# Designing a minibinder for a thioredoxin-like fold protein

The target is a thioredoxin-like fold domain-containing protein from the Terrabacteria group.

Target sequence: MSEIIILTQPSCPNCDKLKMFFKFGLKGKYNDIIKEVSKYENEDIFRELINNYEITSTPAIIINDQVLKDTQPSKVKEFIQMWENQ

Starting binder sequence: NDEEKLFKLLEKDPEFLLKMLDEFYEDFKELLEESDEDDEELRRQFRKFVKARKSFKKYFKNNKLSSFSIKKYVKKLKSFFIFFKKVIKKFLQ

Predicted starting complex, target first:
């Protein structure tokens, strides 16, 4: 069972927009498989993920070994659709 | 609540508002296609939403949006959201 990992941090407007997009744009379809990894609440795993995937900013989305760094709504939809078609 | 957070974010970012209007259009269009033909209020509200979305896109493309006008569009979207929430089952919680 795959997970949609979202990397976030506090005081991050783009993180807030991403969460609102998942909830209202994608109609909460993926809520059960979203795992939020917050910079300060999940510090060890957050640091491991950004180092492993060379992520330099939040938000970012990881599904399996694939990373999306540009989290604009259309890019998020494309990324998820590519994953679902595998 | 998450709805008020959404609307505040939309007031501050017209590009995000544009993207969210596109997503809501697809949702409301699908709802209309699944509904009975005799729900004239649903059809009327959808036509108003389409007109508001088209108007916003026109002014966005022409760089003619003020912060005041963006707030007006968000207020309209709030009204549509309240109406459509009563009619549709929202996303799974």
């Amino acid at each position: 069972m795959s997970e949609i990992i979202i990397l976030t941090q506090p005081s991050c407007p783009n993180c807030d927009k991403l969460k609102m997009f998942f909830k209202f744009g994608l109609k909460g379809k993926y809520n059960d498989i979203i795992k939020e990894v917050s910079k300060y609440e999940n510090e060890d795993i957050f640091r491991e993920l950004i180092n492993n995937y060379e992520i330099t900013s939040t938000p970012a989305i990881i599904i399996n070994d694939q990373v999306l760094k540009d989290t604009q709504p259309s890019k998020v939809k494309e990324f998820i659709q590519m994953w679902e078609n595998q | 609540n998450d709805e008020e957070k959404l609307f505040k974010l939309l007031e501050k970012d017209p590009e995000f508002l544009l993207k969210m209007l596109d997503e809501f259009y697809e949702d409301f269009k699908e709802l209309l296609e699944e509904s009975d033909e005799d729900d004239e209020e649903l059809r009327r509200q959808f036509r108003k939403f389409v007109k508001a979305r088209k108007s916003f896109k026109k002014y966005f493309k022409n760089n003619k949006l003020s912060s005041f006008s963006i707030k007006k569009y968000v207020k309209k979207l709030k009204s549509f959201f309240i109406f459509f929430k009563k009619v549709i089952k929202k996303f799974l919680q």

All structures and effects described here come from computation, not from experiment.

## Round 1

Problem: What follows from E23D, which shortens an acidic side chain in the binder's helix 2?

Solution: Predicted affinity is lower. Aspartate keeps the salt bridge to target K77 and contact with F21, but no longer reaches G25. Binder M20 and F24 also lose target F24, and binder D27 stops packing against target K27. Length seems to matter here.

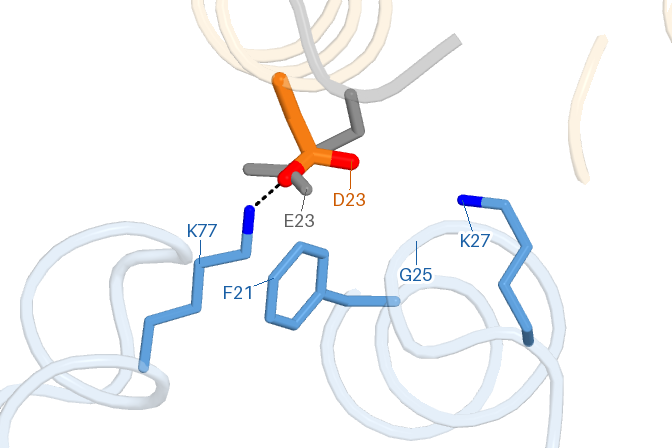
E23D with target F21, G25, K27 and K77 (old side chain gray, new orange, target blue). Dashes in these pictures mark polar contacts in a single prediction; the description keeps to bonds found in a majority of the models.

## Round 2

Problem: How does K5F, in the binder's helix 1, compare with the starting design?

Solution: It ranks far lower. The lysine only grazes target M20, and the variant has no reliable modelled placement, so the contacts leave the cause open.

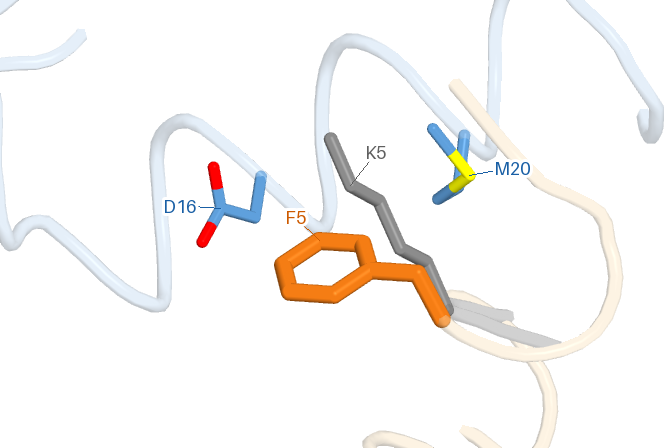
K5F overlaid on the earlier pose, with target D16 and M20.

## Round 3

Problem: What happens with L9F+F91R, in binder helices 1 and 4?

Solution: The modelled interface deteriorates. Leucine lies against target D16 and K17, whereas phenylalanine trades K17 for P13 and M20. Nearby contacts shift, with binder M20 and E23 losing target F21. Position 91 makes no lasting contact either way, so the bulky ring is the likelier cause, though neither mutation is isolated.

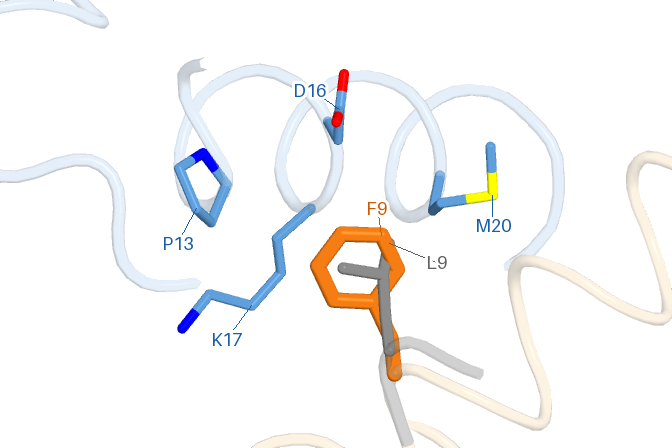
L9F with target P13, D16, K17 and M20.

## Round 4

Problem: Does adding a hydroxyl to the binder's helix 4 with F91Y matter?

Solution: Predicted binding is essentially unchanged. Neither ring holds a contact with the target.

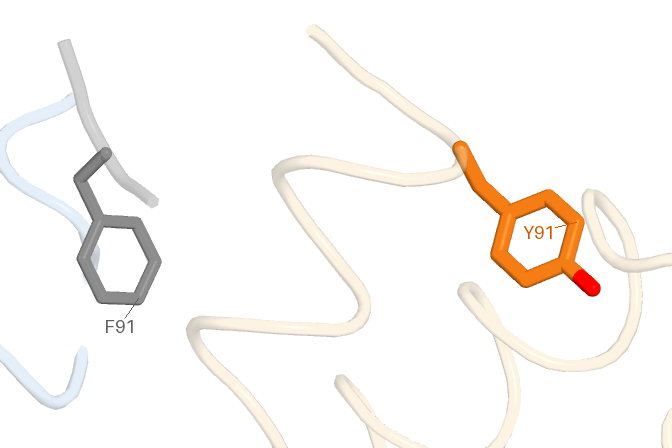
F91Y, old binder overlaid on the new pose, with no target residue nearby.

## Round 5

Problem: What if F91Q replaces that ring with a polar amide?

Solution: The design ranks about level with the current lead. Glutamine likewise stays out of the interface.

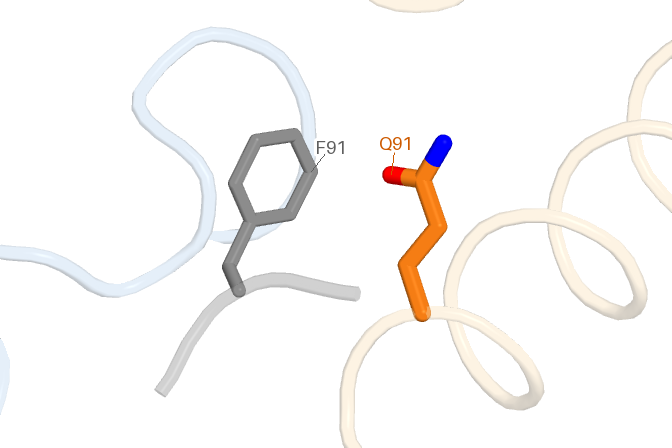
F91Q, old binder overlaid on the new pose, without target neighbors.

## Round 6

Problem: And the shorter amide, F91N?

Solution: Predicted affinity again hardly moves. Position 91 appears tolerant because it does not engage the target.

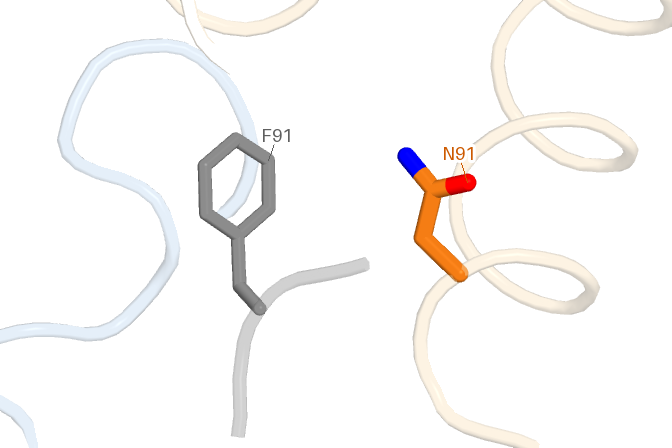
F91N, old binder overlaid on the new pose, with no target residue in range.

## Round 7

Problem: D27N removes a charge from the binder's helix 2. What is the effect?

Solution: Predicted binding is improved, and this becomes the current lead. Asparagine gives up the salt bridge to target K27 but still packs against it, and adds a hydrogen bond to the target's G25 backbone. An amide can donate such a bond, which a carboxylate cannot. Meanwhile binder E30 pairs with K27, probably offsetting the lost bridge.

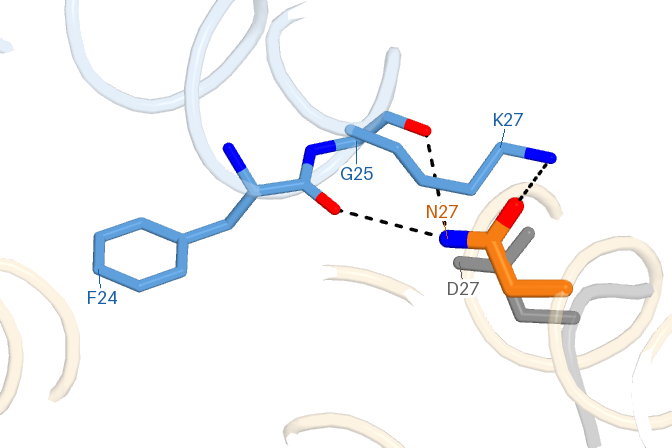
D27N with target F24, G25 and K27.

## Round 8

Problem: How does the binder's helix 1 respond to E3F+L6V?

Solution: The design ranks far lower, and no dependable complex emerges. In the current lead, both positions touch target F24, and L6 also covers target M20. Valine may be too short for this hydrophobic patch, but the two mutations cannot be separated.

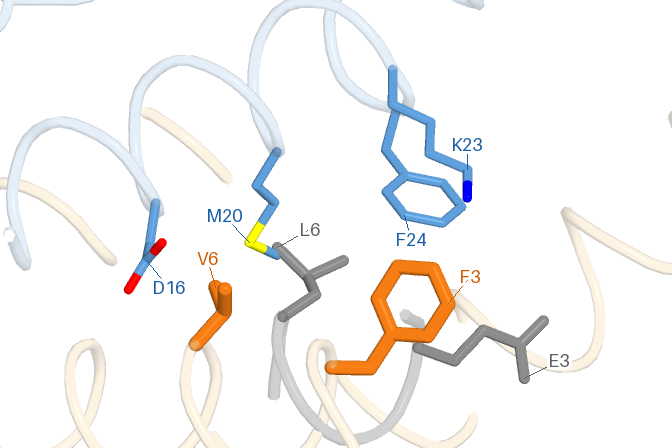
E3F+L6V with target D16, M20, K23 and F24.

## Round 9

Problem: What does M20L, exchanging hydrophobic residues in the binder's helix 2, do?

Solution: Predicted binding is sharply reduced, and the binder's placement becomes uncertain. Methionine rests against target F21 and F24. Its flexible, unbranched chain may fit these rings in a way that branched leucine cannot.

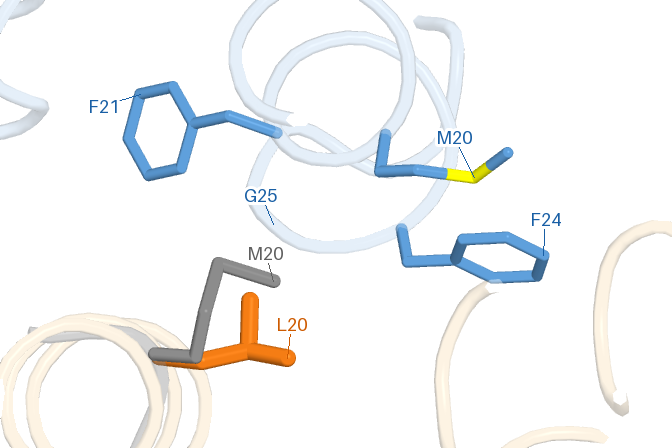
M20L with target M20, F21, F24 and G25.

## Round 10

Problem: How does E3L+N27Y, spanning binder helices 1 and 2, fare?

Solution: Predicted affinity is much lower. Leucine keeps the contact with target F24, and tyrosine that with target K27, but the hydrogen bond to the G25 backbone disappears. Binder E23 replaces E30 as the salt-bridge partner of K27. Undoing the interactions from round 7 plausibly hurts, although E3L may contribute.

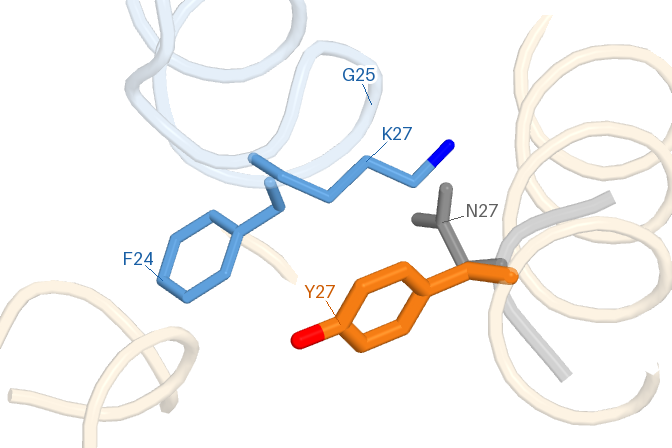
N27Y with target F24, G25 and K27.

## Round 11

Problem: What comes of placing histidine in the binder's helix 1 with L9H?

Solution: The variant ranks far lower and cannot be positioned with confidence. Leucine packs along target D16 and K17, perhaps using their carbon stems, a surface that may suit a rigid, polar ring poorly.

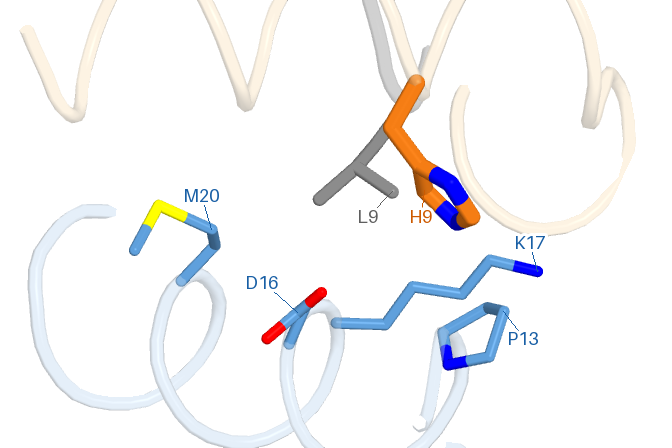
L9H overlaid on the earlier pose, with target P13, D16, K17 and M20.

## Round 12

Problem: K19E+S79P reverses a charge in binder helix 2 and puts proline in helix 4. What results?

Solution: The modelled interface improves, and both mutations enter the current lead. Like lysine, glutamate touches target P73, but it also hydrogen-bonds to the side chain and backbone of S74. Carboxylates are good acceptors for both groups. Position 79 has no stable target contact before or after, though binder I88 now meets target K27. The new bonds are a plausible explanation, but an indirect effect of proline remains possible.

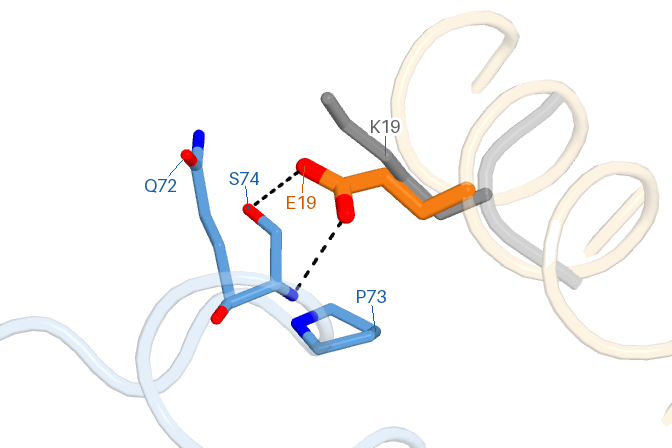
K19E with target Q72, P73 and S74.

## Round 13

Problem: What does another charge reversal, K57E in binder helix 3, bring?

Solution: Predicted binding stays about the same, so the current lead stands. Neither side chain has a steady partner on the target.

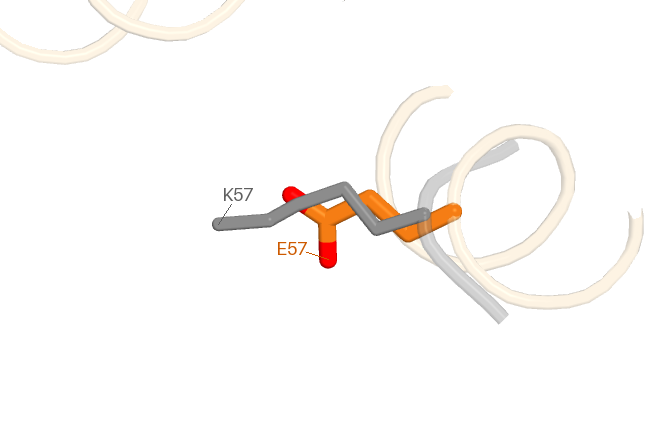
K57E, with no target residue close enough to show.

## Round 14

Problem: How does L9H+E19N, in binder helices 1 and 2, compare?

Solution: The modelled interface deteriorates greatly. Histidine retains target D16 and K17 and adds P13, while binder K5 stops packing against D16. The shorter asparagine keeps target P73 but loses both bonds to S74. Since L9H alone is costly in round 11, the share due to E19N is unclear.

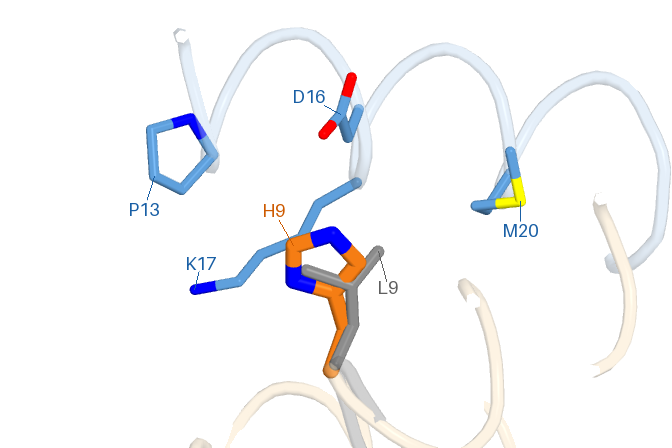
L9H with target P13, D16, K17 and M20.

## Round 15

Problem: Does swapping isomers with L6I, in the binder's helix 1, make a difference?

Solution: Predicted affinity falls steeply. Isoleucine still touches target M20 and F24, but binder D2 loses target M20 and K23, salt bridge included. New contacts elsewhere, such as binder K85 with target F24, do not compensate. Branching next to the backbone, a feature shared with valine, may shift how the helix sits.

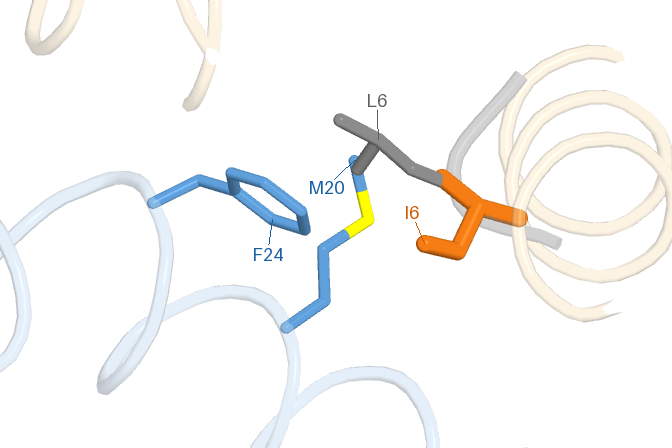
L6I with target M20 and F24.

## Round 16

Problem: What about the same swap in the binder's helix 4, L92I?

Solution: The ranking is much the same, and the mutation is not kept. Leucine merely brushes target K27, so losing that contact seems to cost little.

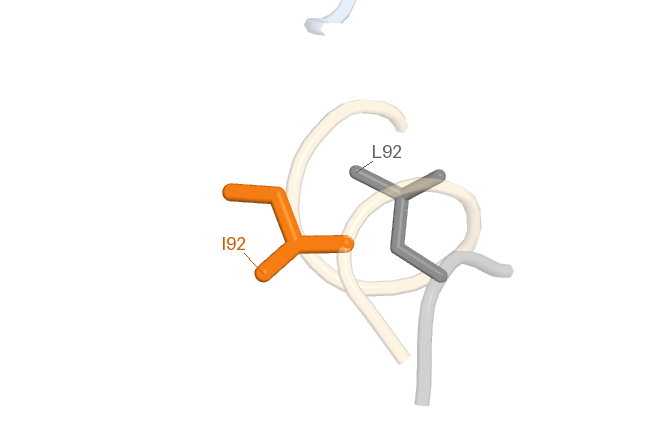
L92I, old binder overlaid on the new pose, with no target residue nearby.

## Round 17

Problem: E23Q neutralizes a side chain in the binder's helix 2 without shortening it. What happens?

Solution: Predicted affinity is higher, making this the current lead. Glutamine preserves contact with target F21, G25 and K77, and a hydrogen bond to K77 replaces the salt bridge. Binder M20 loses target F24. Together with E23D, this suggests that reach matters more than charge, and a neutral amide may be easier to bury beside F21.

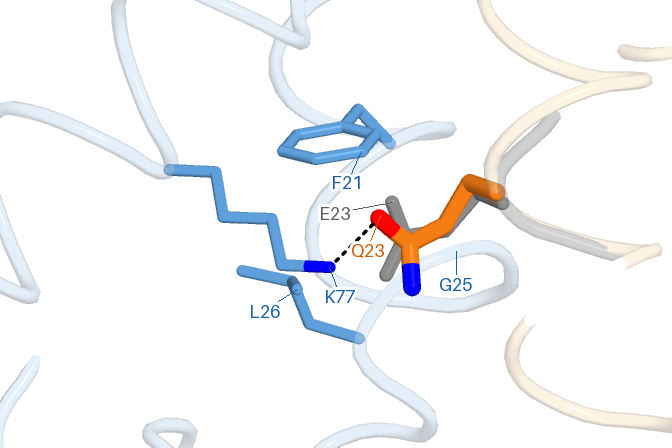
E23Q with target F21, G25, L26 and K77.

## The resulting design

The best design carries K19E+E23Q+D27N+S79P. It ranks far higher than the starting binder, and its interface is modelled with confidence.

Final sequence: NDEEKLFKLLEKDPEFLLEMLDQFYENFKELLEESDEDDEELRRQFRKFVKARKSFKKYFKNNKLSSFSIKKYVKKLKPFFIFFKKVIKKFLQ

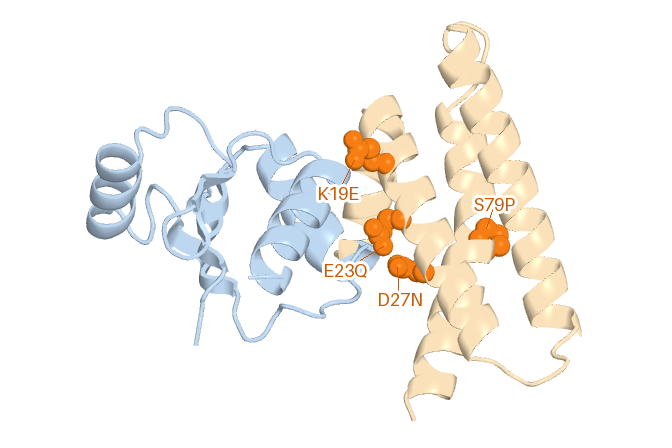
The final complex, with the target pale blue, the binder pale orange and mutated side chains as orange spheres.

## What this target wants from a binder

The predictions favor closely fitted hydrophobic side chains against target M20, F21 and F24: leucine at binder position 6 and methionine at 20, supported by binder F24 and F81. Binder L9 and F16 extend the packing to target D16, K17 and P73, while binder D2, K5 and D13 form salt bridges with target K23, D16 and K17, respectively.

Along helix 2, they favor hydrogen-bonding side chains of suitable length: glutamine at 23 for target K77, asparagine at 27 for the target's G25 backbone, and probably glutamate at 19 for target S74. At 23 and 27, amides rank higher than the matching acids.

They argue against isoleucine at binder position 6, leucine at 20, aspartate at 23, phenylalanine at 5 and histidine at 9. Phenylalanine at 9 and tyrosine at 27 are also suspect, though seen only alongside other mutations. The substitutions tried at 57, 91 and 92, outside the main interface, offer no predicted gain.